Researcher: The target is a NUDIX hydrolase from the Terrabacteria group: MTTQYTYYESLPKKRMGAGCLFFNQRNELLLVKPTYKPVWEIPGGVVEQNESPKQCCQREVFEEIGLNREIGPLLVIDYNSQCETKTESLMFVFDGGTLSESEISAIQLQDDELSEFAFFGQDTLPEAMTKTLKARVLAAWHQQSKNQAIYLENQQKS

The starting minibinder is: SDDERVRRFRLTREDVERLSNLFKGHGDILLNKLDDEGDREDLRRFAREVVEHGLKEDPAEIDRRLRETSPAVHRRIALLVMRMRQRDPFDSED

Modelled complex:
């Protein structure tokens, strides 16, 4: 390891996550349900080393729902402050666009990690979705119609 | 590779806790994806051990029992747990 690489490695870092919004042709949002926790989420995951947030979305979408899709534009970046139990983070939400009926029929959920998927209208998002993720997703959904990304801190305009 | 990651994989106490919750709620999903009846019986036995005793036992003992299951069961559980360790990718839990 060179002295220059050690310098950059020493700089502070933040965790990143990335998710993607997909819609059916009735403009309902795709949610997936993990087997190991009782909530609905969007497809996505933790951004890994040497991976961009968009690459993360593409990888996670392929892994989680079996679709090989080009991921569209950024909708939200959400900075989340540290608290007693969690370090600070940056969360990214991308526009996955509208899935065709054939793409929906081709969804194959990842092994044992996801138990089901379903589509929800904006007014019918499930109770079993965390307040934080719901707020972030609704903000991203709003930006989709504007074709413009928005920066948030703790789910609020900054 | 996945083979290398599975070989090095070891359960922690937190992993056992998550597995216990999963087996109480969604154990059937894991069984349905195993074709071999011996594998399904191994999974049932392991799941029962985790639910009934896992929170009381040293996680190293639970890990040893996982390693004693068939390769198919061991691999499936190890990969699942590695995914569960990224449990809150959206930083949304309170």
């Amino acid at each position: 390891m060179t002295t220059q690489y050690t310098y950059y490695e020493s700089l502070p870092k933040k965790r990143m996550g990335a998710g993607c919004l997909f819609f059916n042709q009735r403009n309902e949002l795709l949610l997936v349900k993990p087997t190991y926790k009782p909530v609905w989420e969007i497809p996505g995951g933790v951004v890994e080393q040497n991976e961009s947030p968009k690459q993360c979305c593409q990888r996670e979408v392929f892994e989680e729902i079996g679709l090989n899709r080009e991921i569209g534009p950024l909708l939200v970046i959400d900075y989340n402050s540290q608290c007693e139990t969690k370090t600070e983070s940056l969360m990214f939400v991308f526009d996955g666009g509208t899935l065709s009926e054939s793409e929906i029929s081709a969804i194959q959920l990842q092994d044992d990690e996801l138990s089901e998927f379903a589509f929800f209208g904006q007014d019918t998002l499930p109770e079993a979705m965390t307040k934080t993720l719901k707020a972030r997703v609704l903000a991203a959904w709003h930006q989709q119609s504007k074709n413009q990304a928005i920066y948030l801190e703790n789910q609020q305009k900054s | 590779s996945d083979d290398e990651r599975v070989r090095r994989f070891r359960l922690t106490r937190e992993d056992v806790e998550r597995l216990s919750n999963l087996f109480k709620g969604h154990g059937d999903i894991l069984l349905n994806k195993l074709d071999d009846e011996g594998d399904r019986e191994d999974l049932r036995r392991f799941a029962r051990e985790v639910v009934e005793h896992g929170l009381k036992e040293d996680p190293a003992e639970i890990d040893r029992r996982l390693r004693e299951t068939s390769p198919a069961v061991h691999r499936r559980i190890a990969l699942l747990v590695m995914r569960m360790r990224q449990r809150d990718p959206f930083d949304s839990e309170d």

Where do they meet?

Modeller: Binder helix 2 lies against target loop residues T35, D111 and D112. Helix 5 and the tail after it run from an acidic patch, including target E63 and E113, to a pocket where binder F90 meets target G19, I42 and G44. These structures, and every effect on binding, are computed rather than measured.

Researcher: Binder N21, on helix 2, has no steady target contact. Would dropping N21Y mean missing a better binder?

Modeller: Yes, keep it; predicted binding is far better, and it becomes the baseline. The tyrosine lies along target T35, Y36, K37 and P38, and the binder shifts, bringing its R18 against target Y36. The ring probably covers loop surface that asparagine cannot reach.

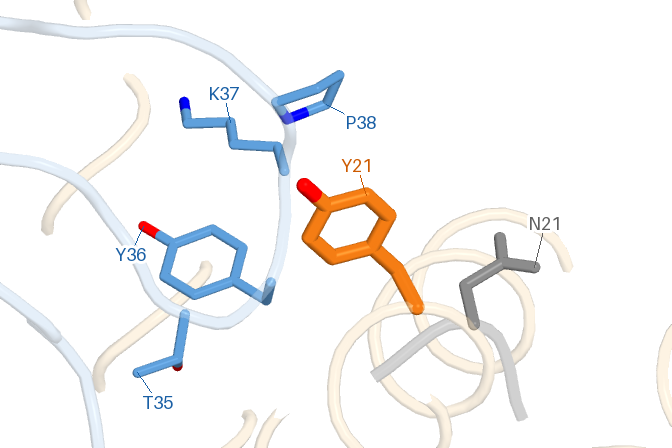
N21Y beside target T35, Y36, K37 and P38, with the old side chain gray, the new one orange and target residues blue. Here and below, any dashes link polar atoms that lie close in one sampled model; the text follows the consensus of the predictions, so the two can differ.

Researcher: In this baseline, binder tail residue D91 makes a backbone hydrogen bond to target T130. Does D91N compromise binding?

Modeller: No, it's a predicted improvement, so the baseline becomes N21Y+D91N. The asparagine rests against target E41 and L133 and hydrogen-bonds to the backbone of I42. A neutral amide likely sits more comfortably beside E41 than a carboxylate would, and it can donate a hydrogen bond.

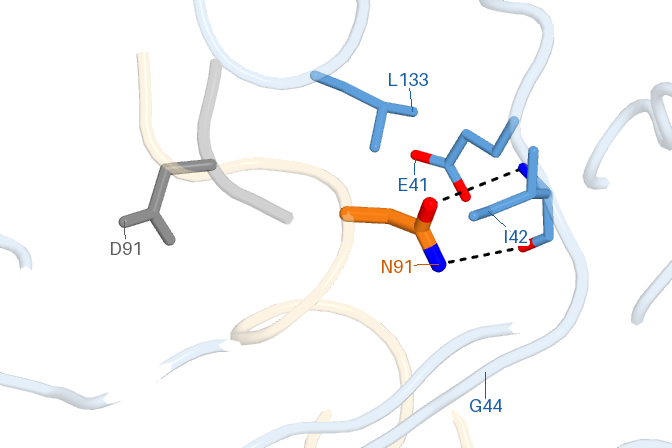
D91N near target E41, I42 and L133, with the old binder laid onto the new pose.

Researcher: Binder L22, on helix 2, touches target T35 and Y36. Is binding gained or reduced with L22F?

Modeller: Neither; it's predicted to be about the same, so leucine stays. Phenylalanine contacts only T35, so the extra bulk seems to find no useful surface.

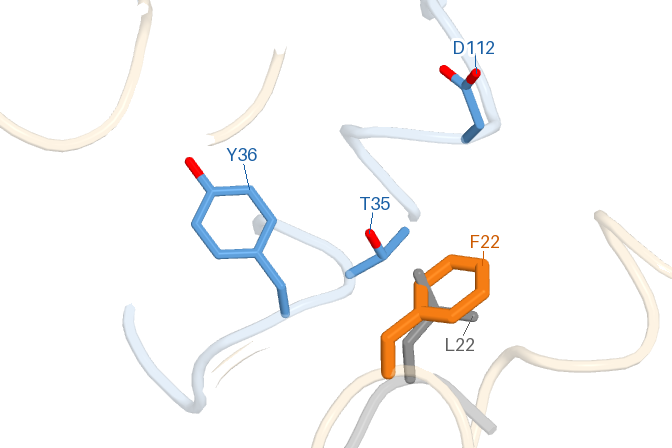
L22F with target T35, Y36 and D112.

Researcher: Binder N91 contacts target E41, I42 and L133. If we introduce N91L, should we expect improvement?

Modeller: No, expect a decline. Leucine touches E41 and I42, but its side chain cannot hydrogen-bond to the I42 backbone, and binder F90 loses its backbone bond to target R136. This position appears to need a donor as well as neutrality, and N91 stays.

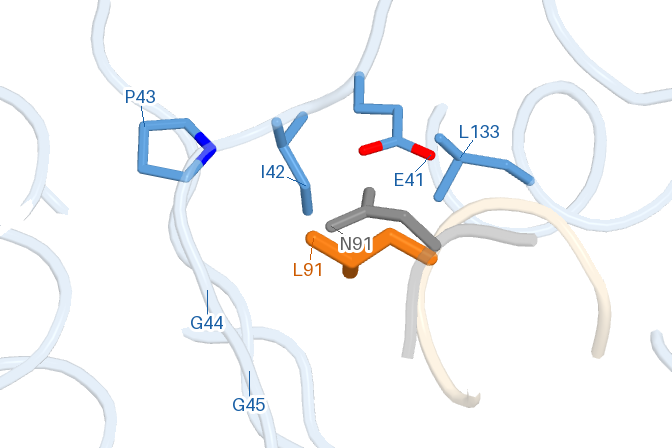
N91L among target E41, I42, G44 and L133.

Researcher: On helix 5, binder Q86 shares a backbone-to-backbone hydrogen bond with target V46. Is binding worse or better with Q86F?

Modeller: Worse, by prediction, so glutamine remains. Phenylalanine keeps that bond and adds packing against V46, so the contacts don't explain the decline.

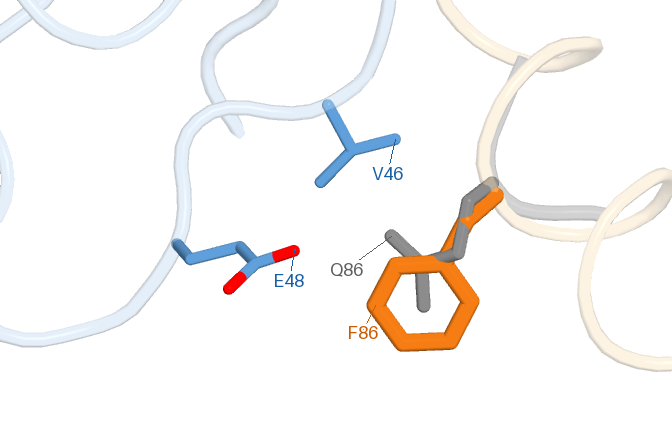
Q86F beside target V46 and E48.

Researcher: Binder Y21 covers target T35 through P38. I'm tempted to drop Y21E from the panel. Would I miss a better binder?

Modeller: No, drop it; modelled binding falls sharply. Glutamate touches only target Y36, which supports the idea that the ring's broad coverage of this loop matters.

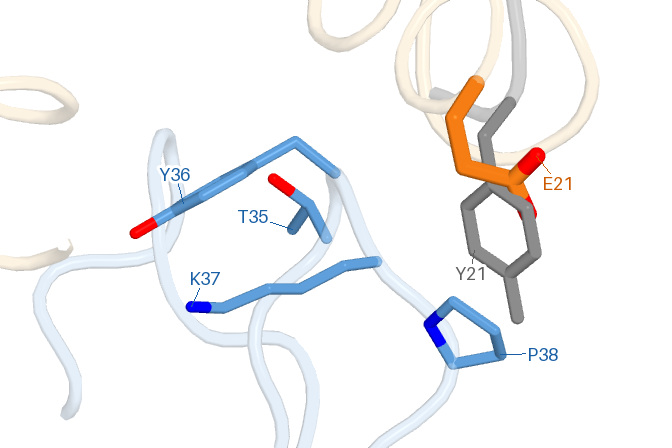
Y21E against target T35, Y36, K37 and P38.

Researcher: Binder M84, on helix 5, leans on target Y36. Does M84V compromise binding relative to the baseline?

Modeller: No, the mutant roughly matches it in the predictions, and isn't carried forward. Valine still reaches Y36, which may be enough, although binder D88 and F90 each lose a hydrogen bond.

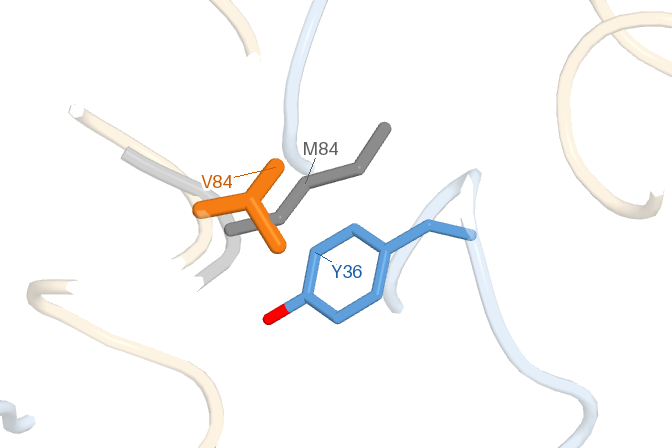
M84V next to target Y36.

Researcher: Binder E93, in the tail, rests against target K86. Is binding gained or reduced with E93D?

Modeller: Neither; computed binding is essentially unchanged, and E93 stays. Aspartate forms salt bridges with target R15 and K86 and touches M91. Ion pairs on a potentially mobile tail may barely repay the cost of ordering it and shedding water.

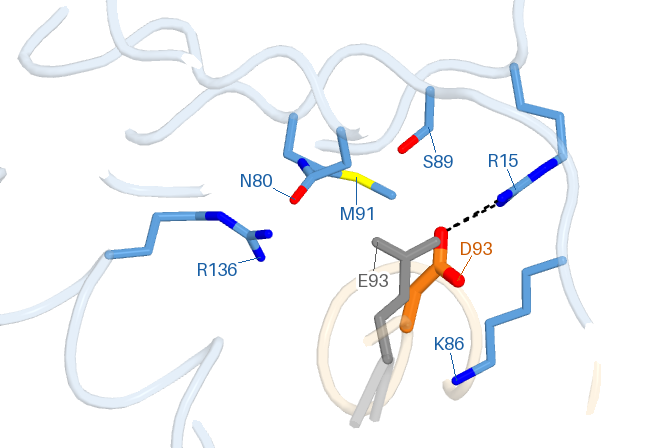
E93D with target R15, K86 and M91.

Researcher: Binder R87, on helix 5, forms salt bridges with target E41 and E64, touches L114 and hydrogen-bonds to the I42 backbone. Should we expect R87Y to improve the binder?

Modeller: No, expect a large decline; arginine stays. Tyrosine contacts target Y36, E64 and L114 and hydrogen-bonds to E41, but the salt bridges vanish, as do the bonds from binder positions 87 and 91 to target I42. This acidic pocket probably needs a positive charge.

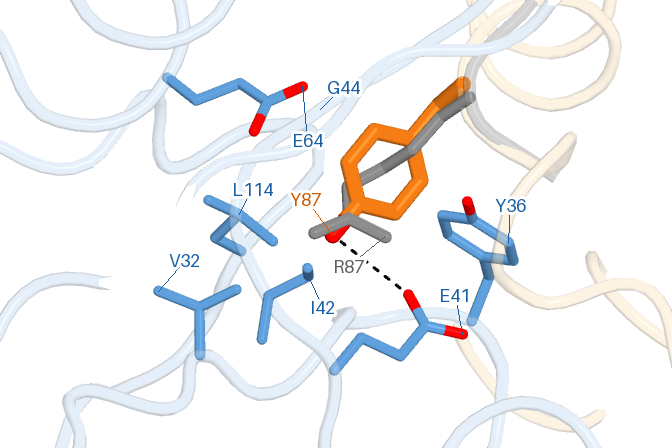
R87Y among target Y36, E41, I42, E64 and L114.

Researcher: Binder P89, late in helix 5, sits against target V46. Is binding worse or better with P89A?

Modeller: Better, as modelled, making the baseline N21Y+D91N+P89A. Alanine only grazes target R15, V46 and M91, while binder Q86 gains a hydrogen bond to target E48. The benefit may lie in the backbone, since replacing proline restores an amide hydrogen and could relax the helix.

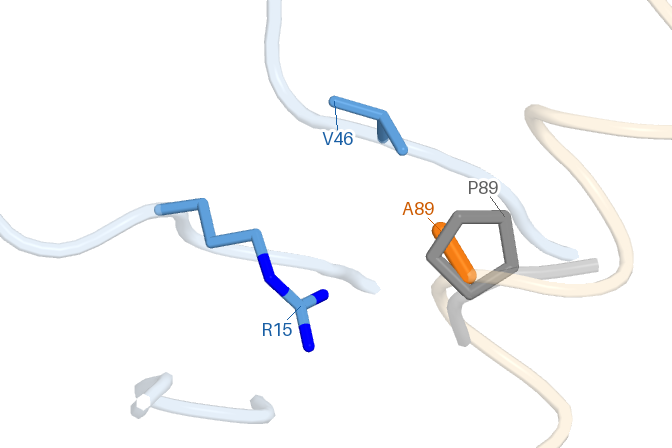
P89A near target R15 and V46.

Researcher: Binder S92, in the tail, touches target T132 and makes a backbone hydrogen bond to T130. Would skipping S92A mean missing a better binder?

Modeller: No, it's expected to bind about the same, so serine remains. The alanine's backbone bonds to target K86 instead, suggesting that the tail can rearrange and the hydroxyl is dispensable.

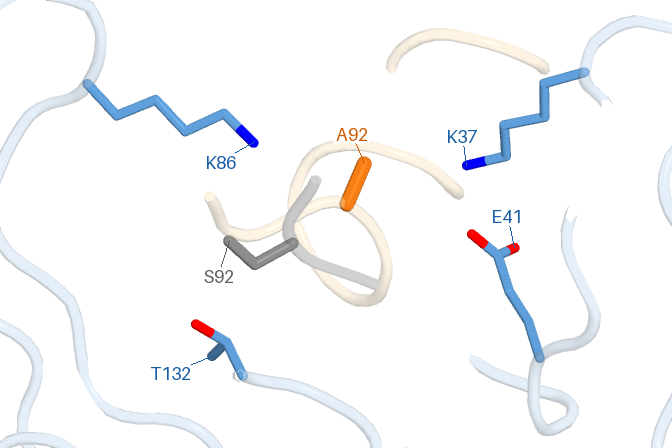
S92A with target K37, E41, K86 and T132.

Researcher: Binder D88, on helix 5, hydrogen-bonds to target Y36 and pairs with K37, but sits near the negative E41. Does D88Y compromise binding?

Modeller: Yes, severely in the prediction, so D88 is retained. Tyrosine merely lies against K37, and binder R76 and L80 lose contacts with target D112 and E113, though a few others form. Aspartate's polar bonds apparently outweigh any repulsion from E41.

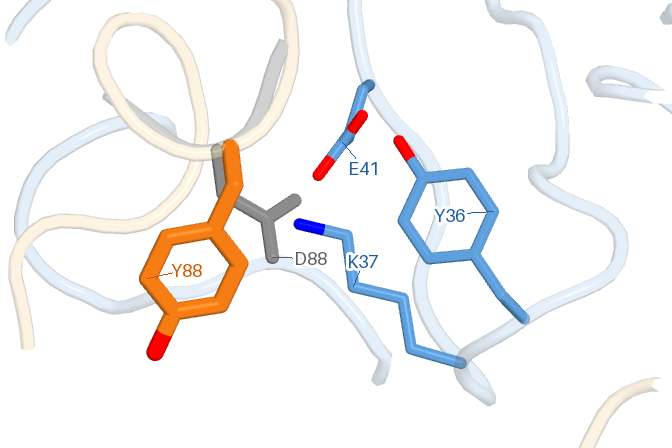
D88Y beside target Y36, K37 and E41.

Researcher: Binder Q86 now touches target V46 and hydrogen-bonds to E48. Is binding gained or reduced with Q86R?

Modeller: Neither is predicted, and the baseline holds. Arginine keeps the V46 contact and forms a salt bridge with E48, but some contacts with target D112 and E113 disappear, possibly offsetting it.

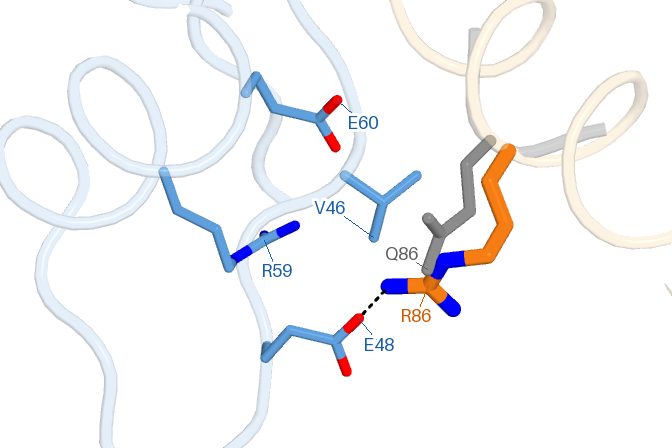
Q86R with target V46, E48, R59 and E60.

Researcher: In the current baseline, binder E93 pairs with target K37. If we introduce E93M, should binding improve?

Modeller: No, expect no meaningful change, so the mutation is set aside. Methionine trades the salt bridge for contact with target T130, implying that the charge contributes little.

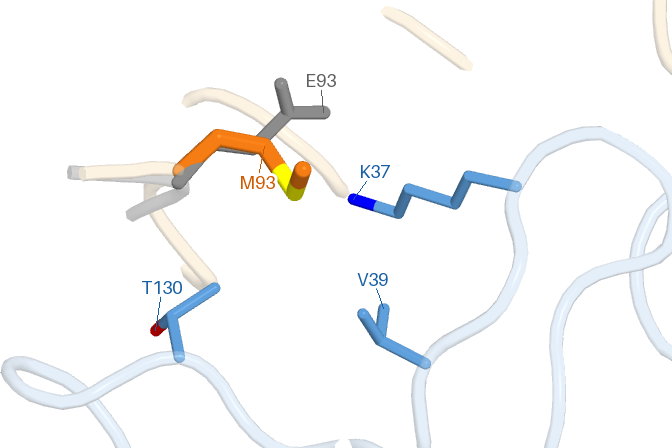
E93M near target K37, V39 and T130.

Researcher: Is binding worse or better with E93Q, which replaces that same partner of target K37 with an amide?

Modeller: Neither; the prediction is about level, and glutamate stays. Glutamine settles against target T132. Each substitute here finds different partners to similar effect, as one might expect of a loosely held position.

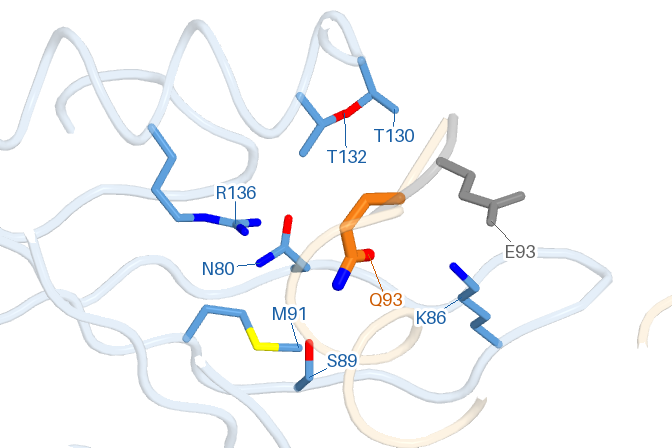
E93Q with target K86, T130 and T132.

Researcher: Binder I29, on helix 2, touches target D111. Would leaving out I29V cost us a better binder?

Modeller: No, its computed binding is similar, so isoleucine remains. Valine touches target D111 and D112, and the binder's tail gains polar contacts while its R76 loses the salt bridge to D112. These changes may balance.

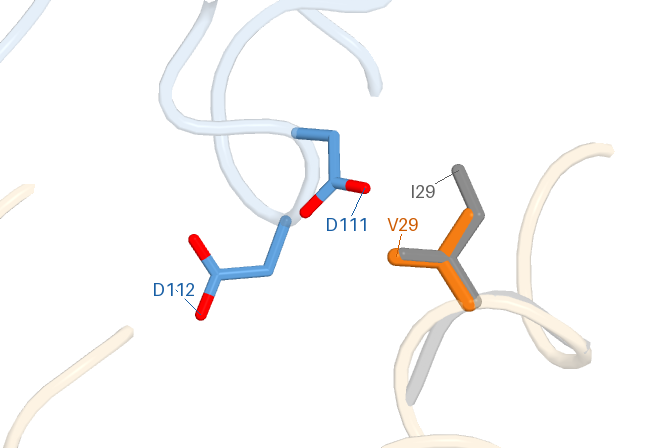
I29V beside target D111 and D112.

Researcher: Which design comes out best overall?

Modeller: N21Y+D91N+P89A, which has a confidently modelled interface and is predicted to bind far better than the start: SDDERVRRFRLTREDVERLSYLFKGHGDILLNKLDDEGDREDLRRFAREVVEHGLKEDPAEIDRRLRETSPAVHRRIALLVMRMRQRDAFNSED

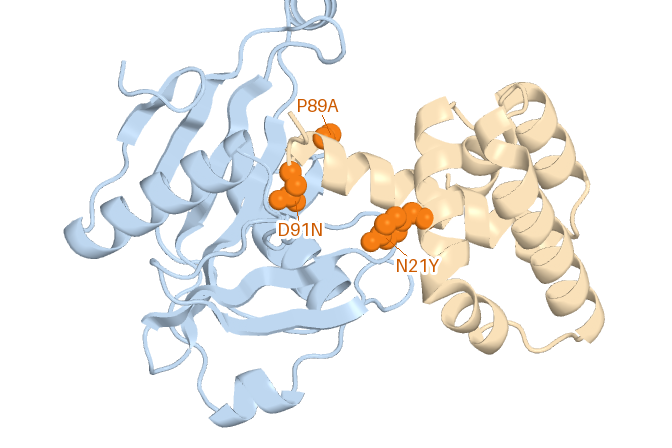
The final complex, with the target pale blue, the binder pale orange and the side chains changed by N21Y+D91N+P89A as orange spheres.

Researcher: What does this target want from a binder?

Modeller: The predictions favor a broad aromatic side chain at binder position 21, covering target T35 through P38. On helix 5, they favor arginine at 87 for target E41 and E64, aspartate at 88 for target Y36 and K37, and alanine over proline at 89. At binder position 91, they prefer a neutral hydrogen-bond donor facing the target's I42 backbone. Binder F90 fills a glycine-rich pocket and R83 pairs with target E63 and E113, though no mutant tests either.

They argue against glutamate at binder position 21, leucine at 91, phenylalanine at 86, and tyrosine at 87 or 88. The substitutions tried at 22, 29, 84, 92 and 93 make little predicted difference, as does arginine at 86, so an added salt bridge alone is no reason to expect tighter binding.